Reshaping a nanobody against a metallopeptidase domain

The binder covers a helical patch rich in alanine and leucine, with a strand along one edge and a few polar side chains around it. This surface belongs to an M10 family metallopeptidase C-terminal domain-containing protein from Hyphomicrobiales.

Target sequence: GEGDDVMTGGNGNDTFVFAAGFGKDTITDFSAGAGATDIVQFDHTIFADYAAVLAAAAQVGADTIITVDADNSLTLKNVSLSNLHQDDFRFVS

Starting nanobody: QVQLQESGGGLVQAGGSLRLSCAASGSLVSVNPVTWYRQAPGKQREWVATMLASGLKMYASSVEGRFTLSRDNAKNTVYLQMNSLKPEDTAVYYCNLYRGYTPYWGQGTQVTVSS

All structures and effects here come from comparing computer predictions, and none is measured. Numbering runs sequentially along each chain, without an antibody scheme. Each step makes one or more swaps in the template, the best design so far, and is judged against it.

At the start, the binder's CDR1 and CDR3 loops rest on the target's helix alanines, CDR2 covers target Leu54 and the stretch from Leu81 to Leu84, and framework Tyr37 hydrogen-bonds to target Asp49.

Step 1. What happens with P33T in CDR1, S54D in CDR2 and Y98R in CDR3?

Result: Computed binding goes up, and this becomes the template. Binder Thr33 touches target Ala55, as the proline did. Arg98 keeps the tyrosine's contacts with target Ala52 and Ala55 but leaves Ala51, and position 54 has no lasting contact before or after. Arginine may suit this acidic target, but the contacts do not explain the gain.

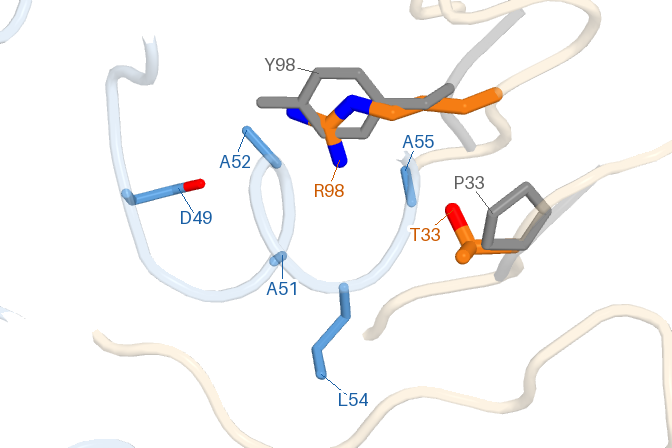
Y98R and P33T near target Asp49, Ala52 and Ala55, with old side chains gray, new ones orange and target residues blue. In every panel, a dashed line is a polar contact in that particular model; the discussion ignores those that don't recur across predictions.

Step 2. How do T35P in CDR1, L56V in CDR2 and Y101W in CDR3 fare?

Result: Predicted affinity falls sharply. In the template, these positions touch target Ala51, Leu81 with Ser82, and Ala56, respectively. The variant cannot be placed reliably, so its contacts are unknown. Proline may disturb the binder's backbone.

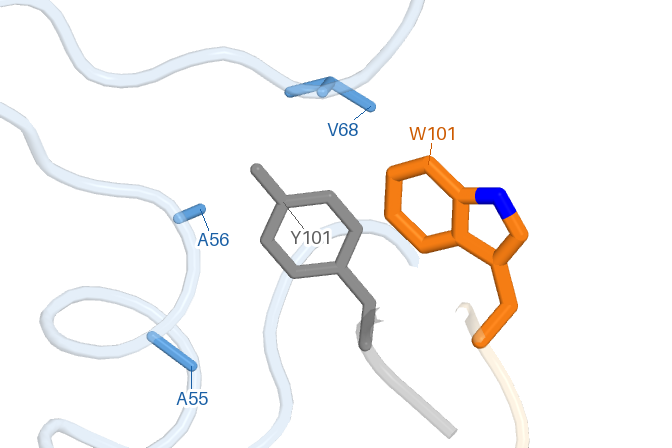
Y101W near target Ala55, Ala56 and Val68, with the variant laid onto the template's pose.

Step 3. What about T35I, L56Q and Y101R at the same positions?

Result: The predicted effect is strongly negative, and the binding position is uncertain. Glutamine and arginine bring polar groups to sites facing target Leu81 and Ala56, a plausible mismatch.

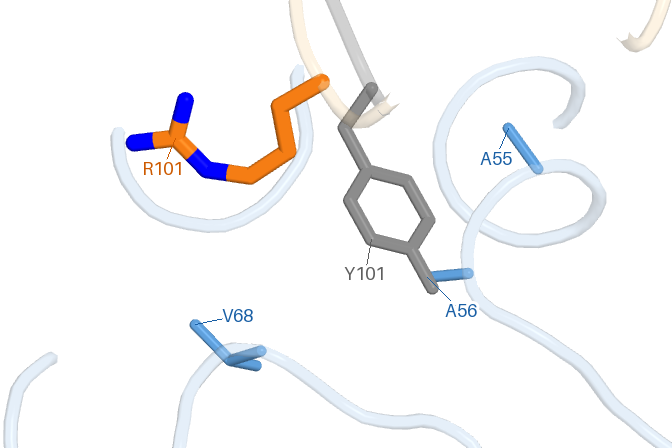
Y101R near target Ala55, Ala56 and Val68, overlaid on the template's pose.

Step 4. What follows from L56K and M58Q in CDR2, with R98F?

Result: The design ranks far lower, with no dependable pose. The template's Leu56 and Met58 cover target Leu81, Leu54 and Leu84, which probably make poor partners for lysine and glutamine. The loss of arginine beside the helix may also matter.

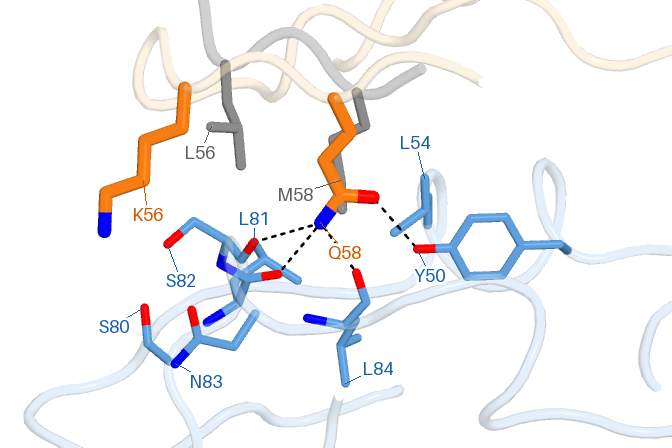
M58Q and L56K with target Leu54, Leu81, Ser82 and Leu84.

Step 5. What do N32S in CDR1, L56P and M58L do?

Result: The modelled interaction gets much weaker, and no clear docking emerges. Binder Asn32 only grazes target Ala55, so the swaps over the leucines are likelier causes. Both remain nonpolar, which suggests that shape matters too.

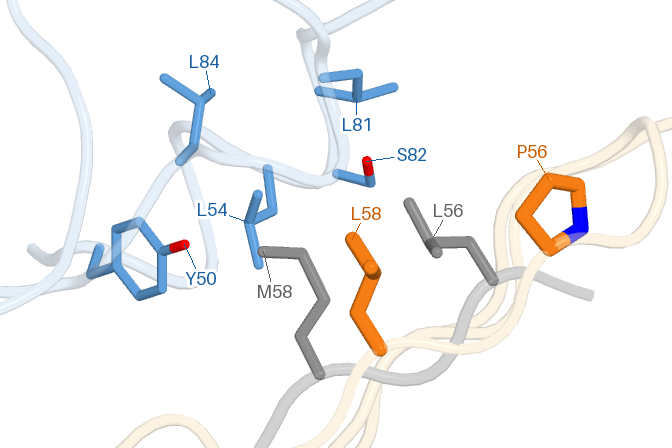
M58L and L56P with target Tyr50, Leu54, Leu81 and Leu84.

Step 6. What does M58F do alone?

Result: Predicted affinity rises sharply, giving a new template. Binder Phe58 keeps methionine's contacts with target Leu54 and Leu84 and adds Leu81 and Ser82. Binder Leu52 also reaches target Leu54, and the Ser61 backbone hydrogen-bonds to target Gln86, though some contacts around the helix fade. This swap earns the credit itself, probably because a broad, rigid ring covers the leucines well.

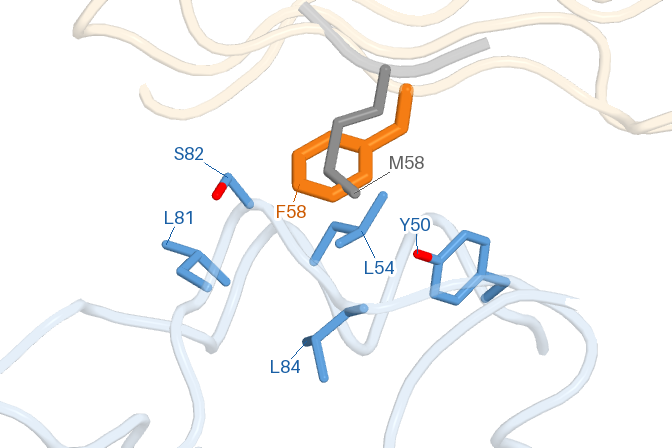
M58F among target Tyr50, Leu54, Leu81, Ser82 and Leu84.

Step 7. How does CDR2 respond to L56Y, F58E and Y59N?

Result: Computed binding goes down steeply, and the model finds no trustworthy placement. Binder Tyr59 only brushes target Gln86 in the template. The likelier cost is trading Phe58 for a charge against the target's leucines, although tyrosine may also crowd position 56.

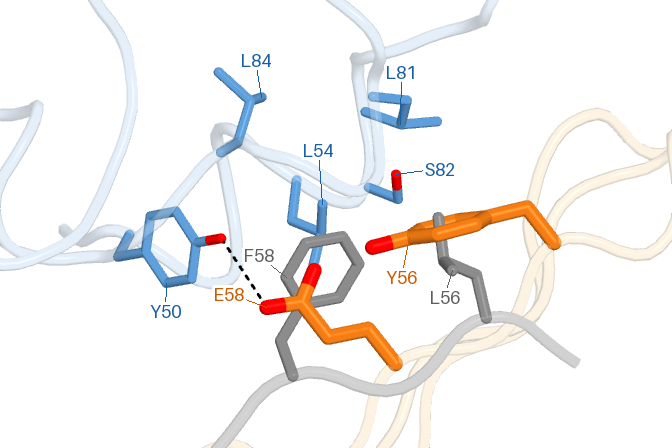
F58E and L56Y with target Leu54, Leu81, Ser82 and Leu84.

Step 8. What comes of T33V and T35V, with L52Y in CDR2?

Result: The variant ranks much lower. Binder Tyr52 retains leucine's packing on target Leu54 and Leu81 and adds a hydrogen bond to the Leu54 backbone, while both valines only skim the helix. However, Tyr37 loses its bond to target Asp49, and Phe58 leaves Leu81. The larger ring may displace its neighbours.

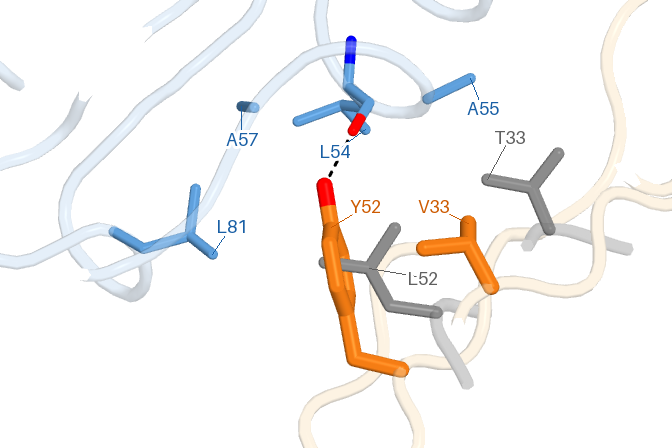
L52Y and T33V near target Leu54, Ala55 and Leu81.

Step 9. What is the effect of T33S, F58L and R98Y?

Result: The modelled interaction weakens greatly. Binder Leu58 holds target Leu54 and Ser82 but misses Leu81 and Leu84, and the Ser61 bond to target Gln86 disappears. Ser33 stays on target Ala55, and Tyr98 packs on Ala52 and Ala55, which arginine only brushes here. That packing does not make up for the losses, perhaps chiefly of the ring at 58.

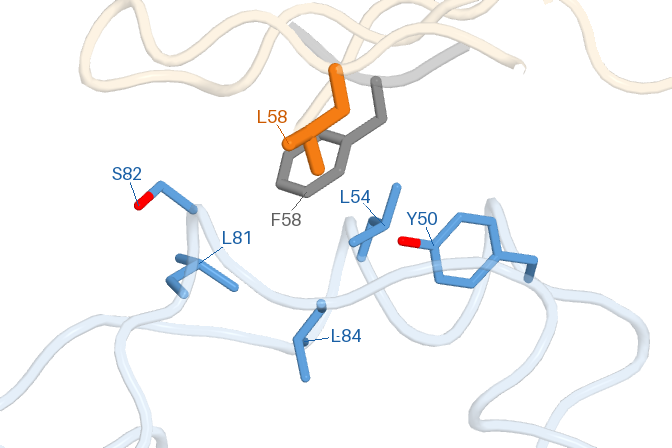
F58L among target Leu54, Leu81, Ser82 and Leu84.

Step 10. How do T33P, T50I in CDR2 and G100D in CDR3 perform?

Result: The predicted effect is positive, and all three swaps carry forward. The restored Pro33 stays on target Ala55, while Asp100, like the glycine, makes no persistent contact. Binder Ile50 extends threonine's contact with target Leu54 to Ala55. Framework Trp47 shifts from target Gln86 to Asp49 and Ala51, and Phe58 leaves Leu81. Replacing a hydroxyl with hydrocarbon plausibly suits the helix, but no swap is isolated.

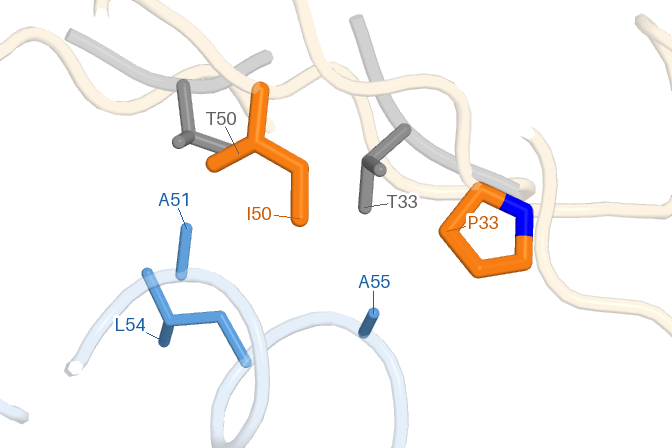
T50I and T33P beside target Ala51, Leu54 and Ala55.

Step 11. What happens with I50T, F58V and R98Y?

Result: Predicted affinity falls a long way. In this template, binder Arg98 packs on target Ala55 and Ala56 and hydrogen-bonds to the backbone of Thr67 and Val68. Tyrosine keeps the packing but loses the bonds. Thr50 scarcely reaches the helix, and Val58 meets target Leu54 with a smaller side chain. Each could contribute.

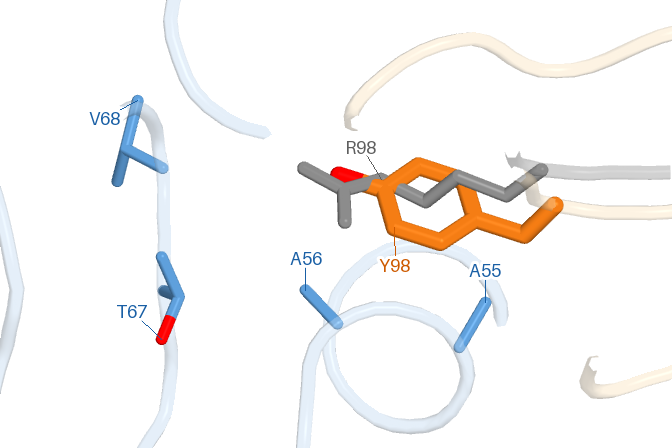
R98Y near target Ala55, Ala56, Thr67 and Val68.

Step 12. And I50T with L56R and R98V?

Result: Computed binding goes down markedly. Binder Arg56 keeps leucine's contacts with target Leu81 and Ser82 and adds a hydrogen bond to Ser82. But Thr50 loses target Ala55, Val98 touches only Ala55, and Tyr101 leaves Thr67 and Asp69. The weakened grip on the strand may outweigh the new bond.

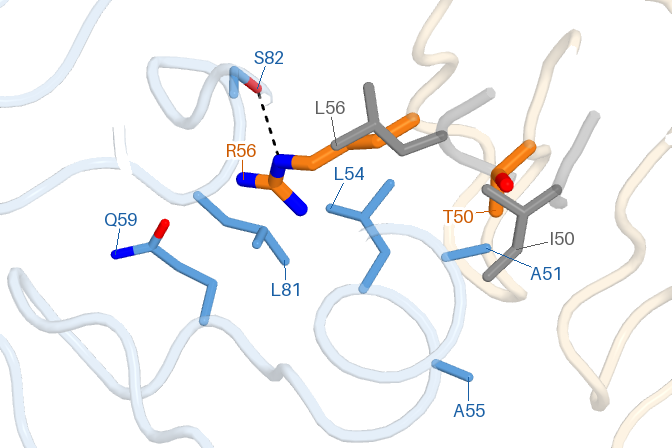
L56R and I50T with target Leu54, Ala55, Leu81 and Ser82.

Step 13. Where do I50M, R98L and Y101H lead?

Result: The design ranks far lower. Binder Met50 keeps isoleucine's contacts and adds target Ala51. Yet Leu98 has only a faint contact with Ala55, and His101 gives up tyrosine's packing on Thr67, Asp69 and Ala70. CDR3 largely lets go, which is the likelier cause.

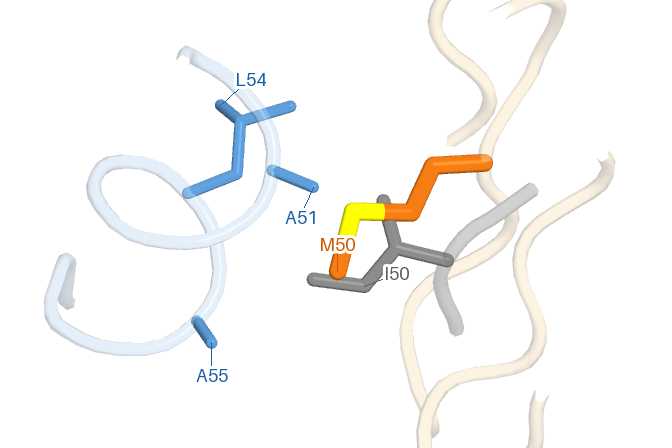
I50M beside target Ala51, Leu54 and Ala55.

Step 14. What if I50T, F58M and R98Y restore three starting residues?

Result: The predicted effect is strongly negative. Binder Met58 touches target Leu54, Ser82 and Leu84, whereas Phe58 in this template packs only on Leu54. Meanwhile, Thr50 loses target Ala55, and Tyr98 lacks arginine's bonds to the strand. Wider contact at one position evidently does not ensure a better design.

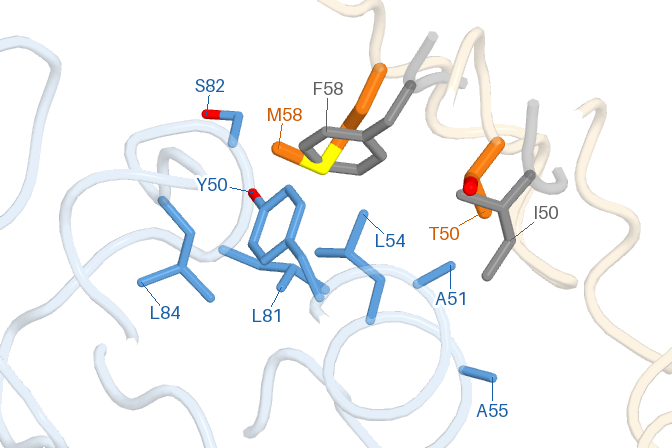
F58M and I50T with target Leu54, Ala55, Ser82 and Leu84.

Step 15. How do P33I, F58P and Y101V turn out?

Result: The modelled interaction gets far weaker, and the binder shifts. Ile33 stays on target Ala55, but Pro58 trades Leu54 for Tyr50, and Val101 sits on Ala56, away from the strand. Removing both rings may loosen two anchors at once.

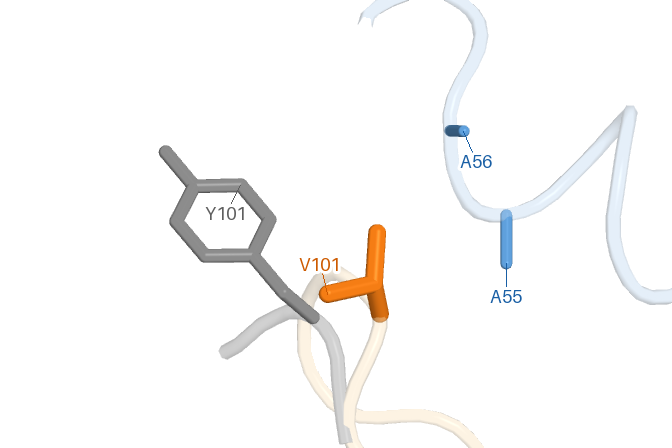
Y101V near target Ala55 and Ala56, with the old binder laid onto the new pose.

Step 16. What do T35R, L56P and Y101N bring?

Result: Predicted affinity falls heavily, with no credible pose. Arginine may be too bulky where binder Thr35 grazes target Ala51. The other swaps remove side chains that cover target Leu81 and the strand, and the effects cannot be separated.

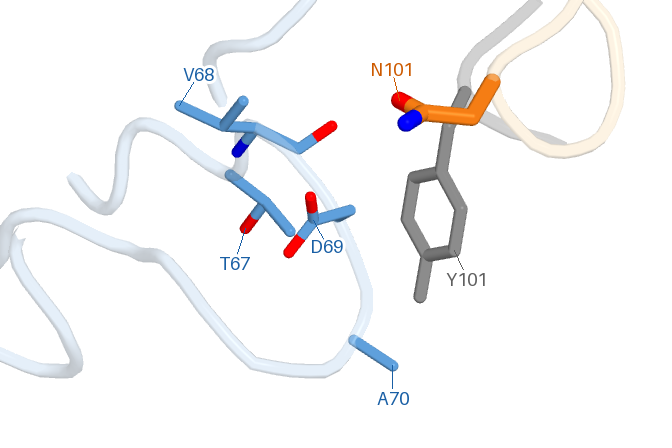
Y101N near target Thr67, Val68, Asp69 and Ala70, overlaid on the template's pose.

The best design is the template from step 10, which ranks far higher than the start and has a confidently predicted interface. It carries T50I, S54D, M58F, Y98R and G100D.

Final sequence: QVQLQESGGGLVQAGGSLRLSCAASGSLVSVNPVTWYRQAPGKQREWVAIMLADGLKFYASSVEGRFTLSRDNAKNTVYLQMNSLKPEDTAVYYCNLRRDYTPYWGQGTQVTVSS

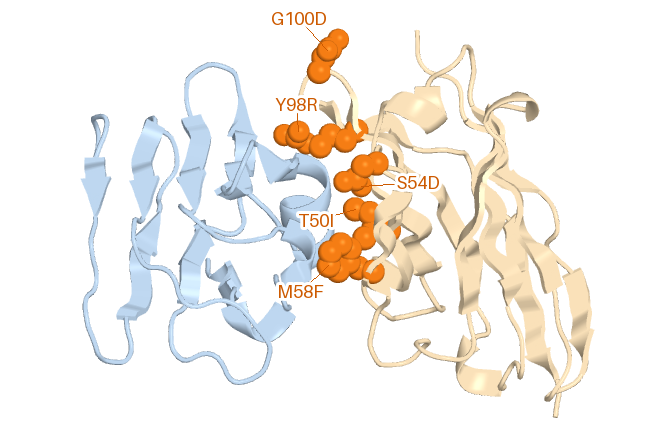
The final complex, with the target pale blue, the binder pale orange and side chains that differ from the start as orange spheres.

For this target, the predictions favor nonpolar cover over the helix and neighbouring leucines. The clearest preference is phenylalanine at binder position 58, against target Leu54. Around it, binder Ile50 and Pro33 cover Ala55, while Leu52 and Leu56 cover Leu81.

At the edges, the predictions favor binder Arg98 reaching the backbone of target Thr67 and Val68, Tyr101 lying along the strand, and framework Tyr37 and Trp47 meeting target Asp49. Binder Asp54 and Asp100 have no demonstrated role.

The modelled results argue against polar, charged or proline replacements at binder positions 56 and 58, against giving up Arg98 or Tyr101, and against chasing a new hydrogen bond at the expense of existing contacts. These cautions rest on combined swaps, so they are less certain than the predicted benefit of Phe58.